Editing a minibinder against a Methylobacterium histidine kinase

The target is a histidine kinase from Methylobacterium, and the sequence used here may be just one domain of it. The site is a helical surface that mixes hydrophobic side chains with many acidic ones.

Target sequence: MSNVVPLLRPRPAPDAAARATASVVSDLVTIAEQLHDIGARAAFLGRPRGETERTVQMVLDAVTSIERALDTITDGGDYTPF

Starting binder, 76 residues: SEAELAAALLEVLEQLDDEELDAAARENLRETERKKREIKRKYPGERTSKGYRREMRELLRSFRRFQNVSFAVRRQ

A model of the two together, with the target as the first chain:
């Protein structure tokens, strides 16, 4: 039987993984807030209604997608050592 | 439910002419911005907390609902 002592050692520290996760979450929150602001500004550009509706809906859909990604990361986001 | 909220909003907005709809949409934006500031005040430095994200997501959903119904009324 071969015992591999490094089984418990080569893994990255849990706080490093937590910091990486926190950085991604923070960036996604920032981007989502910026896109929300952009969507709000697009609603009042004075462009034709069809263009405006499509633009606003697509930008807000992007925000919704980011919120779903955030739910995935934070709901299953305990530290997972590798 | 989202459908019930959208239907209630539609009943209100479809009675408005274009000028009134525009004023209502601008007021909705001002209220959304005010509520965003209130949420940030409630959660200082906590932009990734579950409470902050939940309240901001609900605010986005409400803003989006208003825009979608307003566009539906204006397509006439």
């Amino acid at each position: 039987m071969s015992n591999v002592v490094p089984l418990l050692r080569p893994r990255p520290a849990p706080d490093a993984a937590a910091r990486a996760t926190a950085s991604v979450v923070s960036d996604l929150v920032t981007i989502a807030e910026q896109l929300h602001d952009i969507g709000a500004r697009a609603a009042f550009l004075g462009r034709p209604r069809g263009e405006t509706e499509r633009t606003v809906q697509m930008v807000l859909d992007a925000v919704t997608s980011i919120e779903r990604a955030l739910d995935t990361i934070t709901d299953g986001g305990d530290y997972t050592p590798f | 439910s989202e459908a019930e909220l959208a239907a209630a909003l539609l009943e209100v907005l479809e009675q408005l002419d274009d000028e009134e709809l525009d004023a209502a949409a601008r007021e909705n934006l001002r209220e959304t911005e005010r509520k965003k500031r209130e949420i940030k005040r409630k959660y200082p430095g906590e932009r990734t907390s579950k409470g902050y994200r939940r309240e901001m997501r609900e605010l986005l959903r409400s803003f989006r609902r208003f825009q979608n119904v307003s566009f539906a009324v204006r397509r006439q």

At the start, binder helix 3 supplies most of the contacts, and helix 2 and the loop between them supply the rest. All structures and binding outcomes here are computer predictions, with nothing measured. Each trial is compared with the baseline, the best design so far.

Trial 1 is D18E in helix 2, where the aspartate forms a salt bridge with target R49. Predicted binding is essentially unchanged, so D18 stays. The glutamate makes the same bridge, and its extra length seems to add nothing.

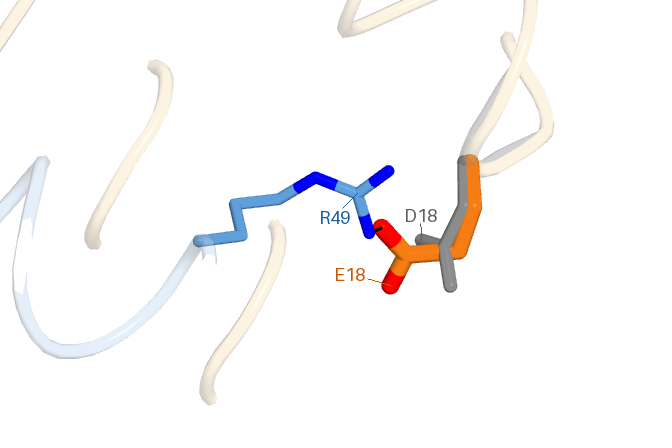
D18E beside target R49, with the old binder laid onto the new pose, the old side chain gray, the new one orange and target residues blue. Each close-up shows one of several predicted models, with close polar atoms joined by dashes; the description keeps to bonds found in a majority of the models.

Trial 2, R26N, shortens a helix 2 arginine that rests against target F44. The score is about level, and the edit is dropped. Asparagine still reaches F44, which suggests that this contact needs neither a long side chain nor a positive charge.

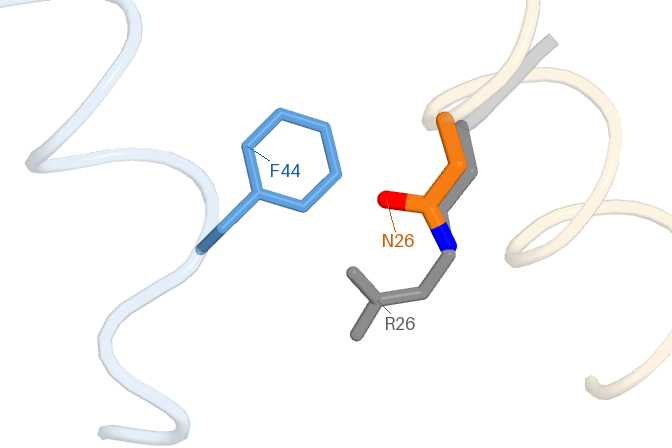
R26N beside target F44.

Trial 3 combines A23E/Q67M/F71W. Binder A23 has no persistent contact, Q67 grazes target A43, and F71 lies against target T52, E53 and V56. The modelled interface improves greatly, and this becomes the baseline. Binder E23 remains uninvolved, M67 still only grazes A43, and W71 covers target E53 and V56. The larger aromatic surface of tryptophan is a plausible cause, but its effect cannot be separated from those of the other edits.

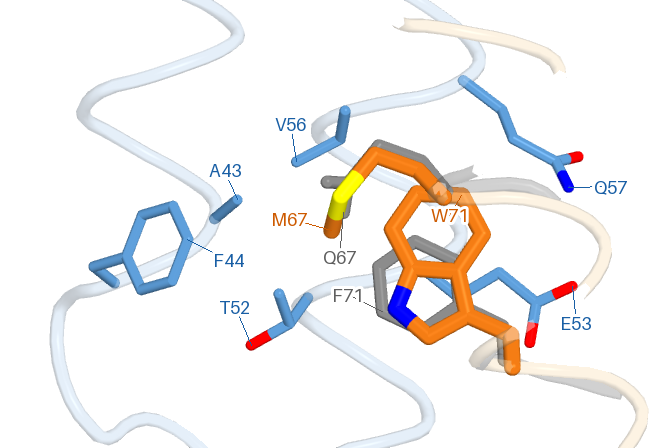
F71W and Q67M with target A43, F44, T52, E53, V56 and Q57.

Trial 4, F63Y, adds a hydroxyl to a helix 3 ring that touches target A40 and L60. Predicted affinity decreases, so F63 stays. Tyrosine keeps those neighbours and adds target H36, but elsewhere binder K50 loses its salt bridge to target D75, and binder E33 comes near the similarly charged target D37. The polar hydroxyl may fit poorly here and nudge the binder into a less favorable position.

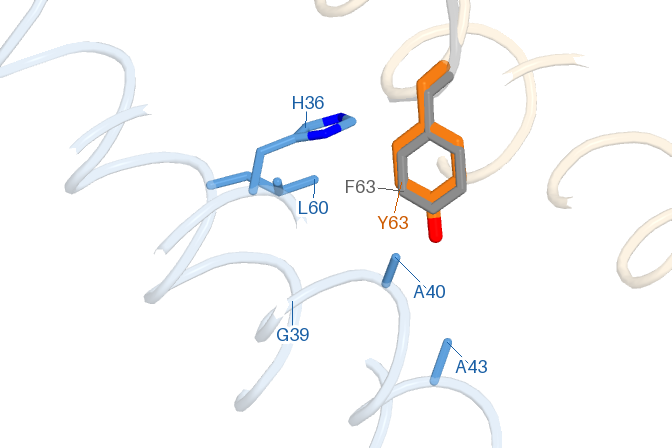
F63Y among target H36, G39, A40, A43 and L60.

Trial 5 is Y52V in helix 3, where the tyrosine lies against target E33 and hydrogen bonds to it. Predicted binding is improved, and V52 is carried forward. Valine has no lasting target contact, but binder L29 now meets target A40, while binder R47 gains a hydrogen bond to target S26 and contact with target V29. Removing the bulky ring may let the surrounding interface settle, outweighing the lost hydrogen bond.

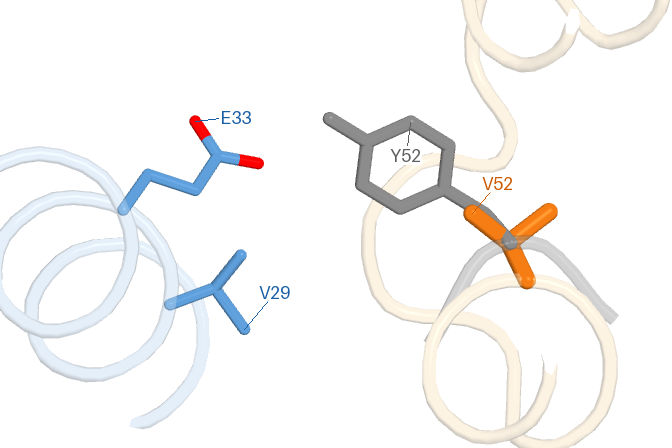
Y52V with target V29 and E33.

Trial 6, D17S, changes a loop residue with no consistent target contact. Predicted affinity holds about steady, and the baseline stands. Serine does not engage the target either, which probably explains why losing the charge matters so little.

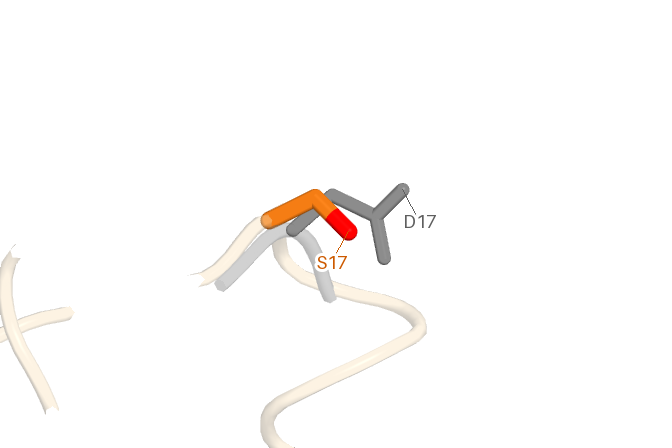
D17S, with no target residue near enough to be drawn.

Trial 7 is L60I, at a helix 3 leucine that sits against target H36 and V63. The variant is superior by the score and becomes the baseline. Isoleucine touches the same residues, so the contacts do not explain the gain, though its different branching may fit the surface better.

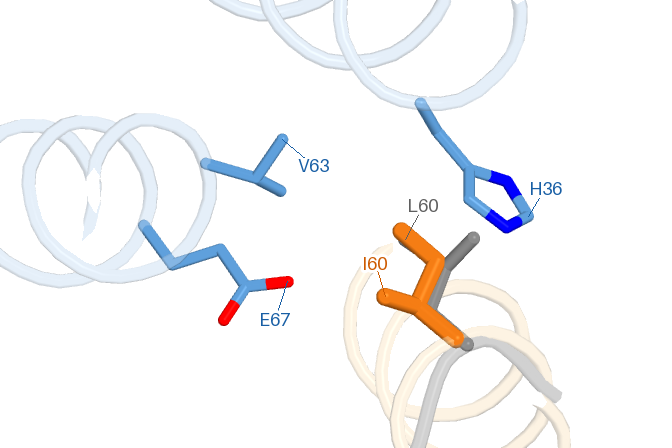
L60I with target H36, V63 and E67.

Trial 8, E33V, replaces a helix 2 glutamate that lies close to another acid, target D37. The modelled interface deteriorates, and binder E33 is retained. Valine removes the apparent repulsion but finds no stable target contact. The contacts leave the loss unexplained, and nearby like charges are evidently not always worth removing.

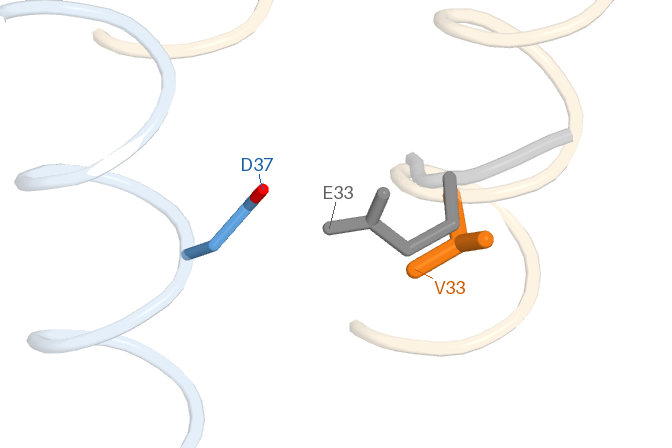
Binder edit E33V near target D37.

Trial 9 is I60R, putting a charged residue where isoleucine meets target H36 and V63. Predicted affinity increases, and R60 joins the baseline. Arginine keeps both contacts and forms a salt bridge with target E67. Meanwhile binder R57 loses its own bridge to E67, binder K36 loosens from target H36, and binder F63 leaves target L60. Arginine probably suits this mixed patch because its carbon chain packs much as leucine and isoleucine do, while its charged tip reaches the neighbouring acid.

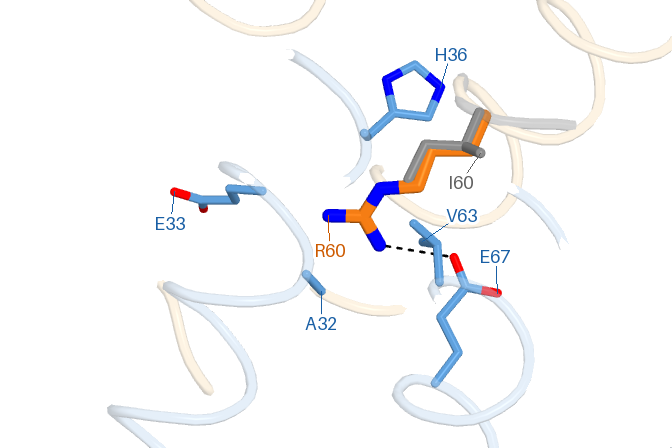
I60R with target A32, E33, H36, V63 and E67.

Trial 10 combines D18E/L29K/K36E along helix 2. In the baseline, D18 only brushes target R49, L29 contacts target A40 and F44, and K36 skims target H36. Predicted binding is about the same, so none of the edits is kept. Binder E18 bridges to R49, K29 keeps the leucine's partners and adds target R41, and E36 has no regular contact. Binder R60 also picks up target A32. The changes may each be minor, or they may cancel out.

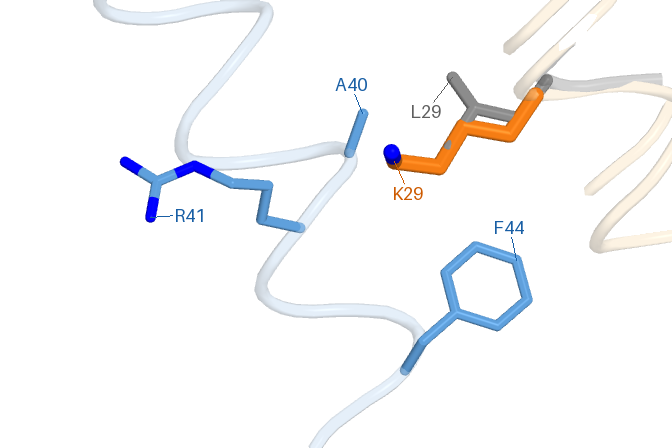
L29K with target A40, R41 and F44.

Trial 11, F63L, puts an aliphatic side chain in place of the ring that now rests on target H36 and A40. Predicted binding is sharply reduced, and F63 stays. The binder shifts, with leucine touching target H36, V56, V59, L60 and V63. Despite some new packing elsewhere, binder K40 loses its salt bridge to target E33, R47 its hydrogen bond to target S26, and T48 its contact with target V25. Binder E55 also comes near the like charge of target E33. Taken with the tyrosine result, this suggests that a flat, wholly nonpolar ring helps seat the binder.

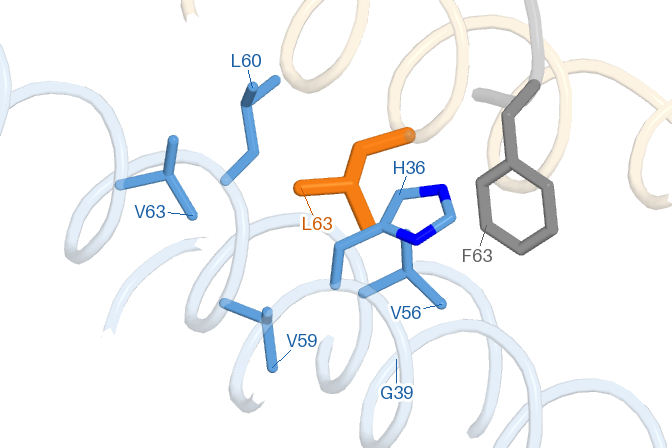
F63L with target H36, V56, V59, L60 and V63, the old binder laid onto the new pose.

Trial 12, R47D, reverses the charge of a loop arginine that hydrogen bonds to target S26 and T30 and leans on target V29. The score hardly moves, and R47 remains. Aspartate only grazes V29, and binder T48 loses contact with that residue too. These loop contacts seem to contribute less than their appearance suggests.

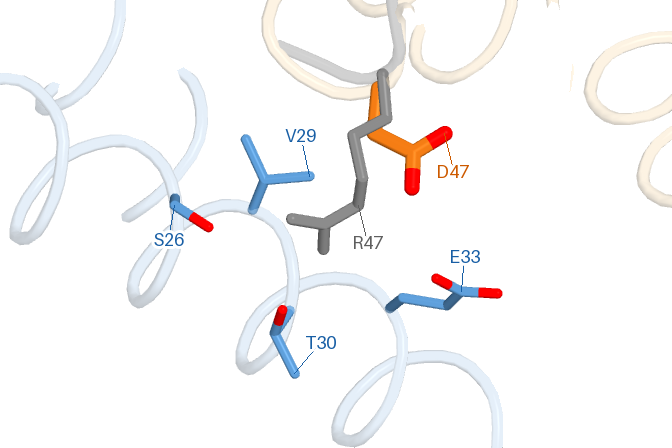
R47D with target S26, V29, T30 and E33.

Trial 13 is R74Y near the end of helix 3, where the arginine lies against target R49 despite their shared positive charge. Predicted affinity is effectively unchanged, so the edit is set aside. Tyrosine keeps the contact without the like charges. Any repulsion was perhaps weak, as it often is where water screens the charges.

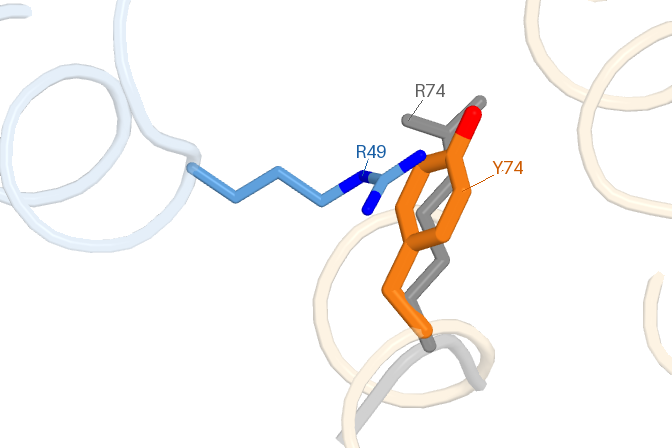
R74Y beside target R49.

Trial 14 combines R26F/R47W/W71T. Binder R26 touches target F44, R47 engages target S26, V29 and T30, and W71 spans target E53, V56 and Q57. The variant is far inferior by the score and is discarded. Binder F26 keeps F44, W47 keeps V29 without the hydrogen bonds, and T71 reaches only E53. Binder R64 gains a hydrogen bond to the backbone of target L60. Since positions 26 and 47 tolerate earlier edits, lost packing at 71 is the likeliest cause, although the new aromatic residues could also do harm.

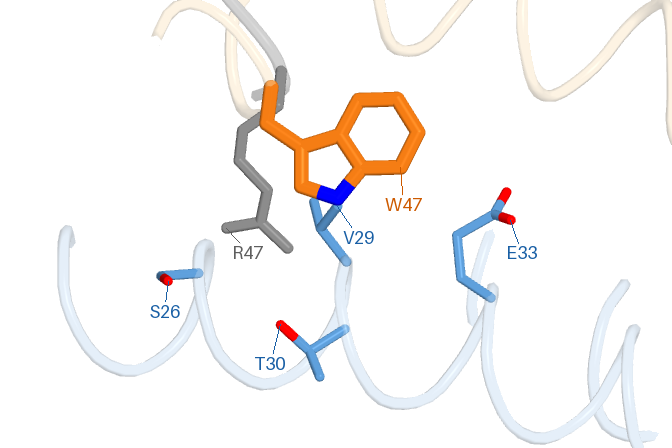
R47W with target S26, V29, T30 and E33.

Trial 15, D18S, removes an acid that is in marginal contact with target R49. The modelled interface is about as good as before, and D18 stays. Serine makes no sustained contact. With glutamate also making little difference, pairing with R49 from here looks optional.

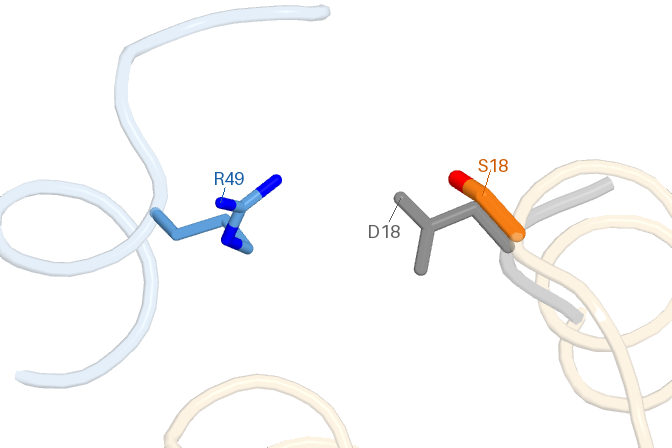
D18S near target R49.

Trial 16 is R26Q, at the arginine next to target F44. Predicted binding is much the same, and the baseline is kept. Glutamine preserves the contact just as asparagine does, so F44 appears undemanding about its partner at this position.

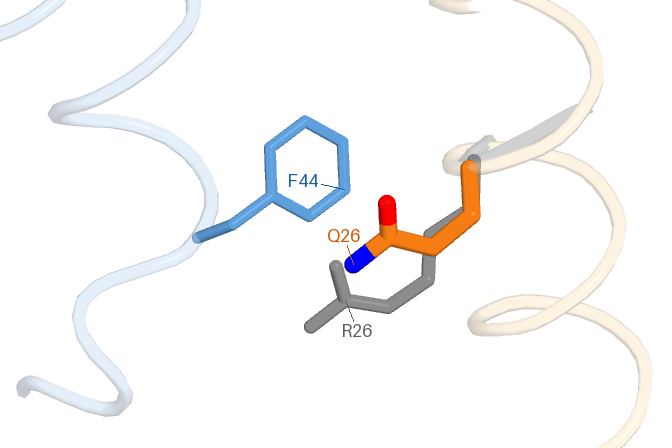
R26Q beside target F44.

Trial 17 combines R26Y/E33D/F63L. Binder R26 lies on target F44, binder E33 is near target D37, and F63 meets target H36 and A40. Predicted affinity decreases steeply, and the edits are dropped. The binder cannot be placed reliably on the target, so there are no new contacts to interpret. F63L causes a large loss by itself and could account for this one, while the effects of the other edits are unknown.

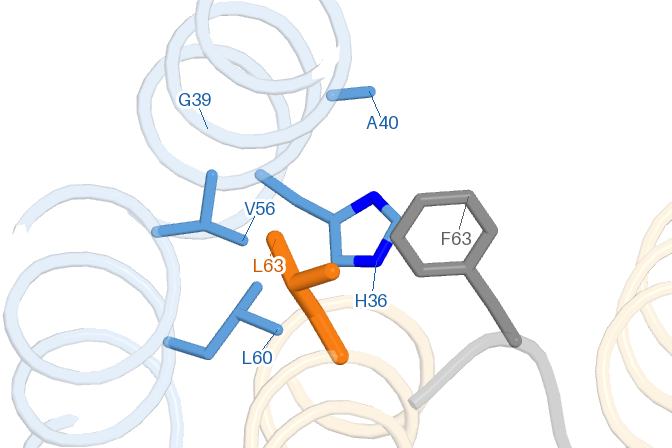
F63L with target H36, G39, A40, V56 and L60, the variant laid onto the earlier design's pose.

The best design overall is the one from trial 9. It carries A23E/Y52V/L60R/Q67M/F71W relative to the start, its predicted binding is greatly improved, and its interface is modelled with confidence.

Final sequence: SEAELAAALLEVLEQLDDEELDEAARENLRETERKKREIKRKYPGERTSKGVRREMRELRRSFRRFMNVSWAVRRQ

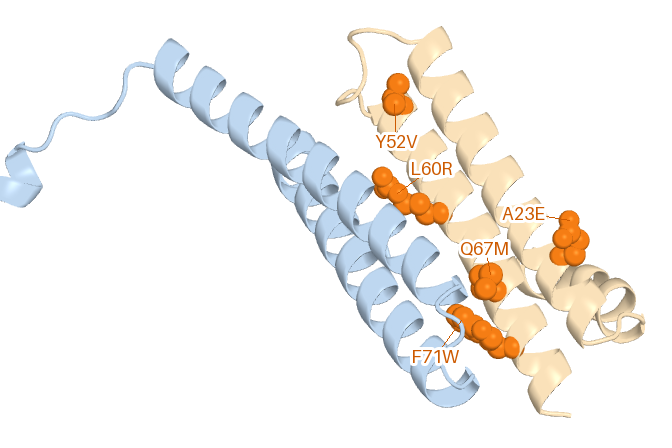
The whole final complex, with the target pale blue, the binder pale orange and side chains that differ from the start as orange spheres.

For this target, the predictions favor a helix that combines aromatic packing with positive charges facing the target's acids. The clearest preferences are phenylalanine at binder position 63, against target H36 and A40, and arginine at 60, which lies along target H36 and V63 and pairs with target E67. Valine is preferred to tyrosine at binder position 52. Tryptophan at 71, over target E53, V56 and Q57, also looks favorable, though that evidence comes only from combined edits.

Around this core, the model has salt bridges from binder K40 to target E33, K50 to target D75, R53 and R57 to target D71, R64 to target D61, and R75 to target E53. They suit the acidic surface, but none of these binder residues is tested by an edit. Binder positions 17, 18, 26, 47 and 74 tolerate the single edits tried, with no clear gain. The predictions argue against tyrosine and especially leucine at binder position 63, against valine in place of binder E33, and, less certainly, against a small side chain at 71.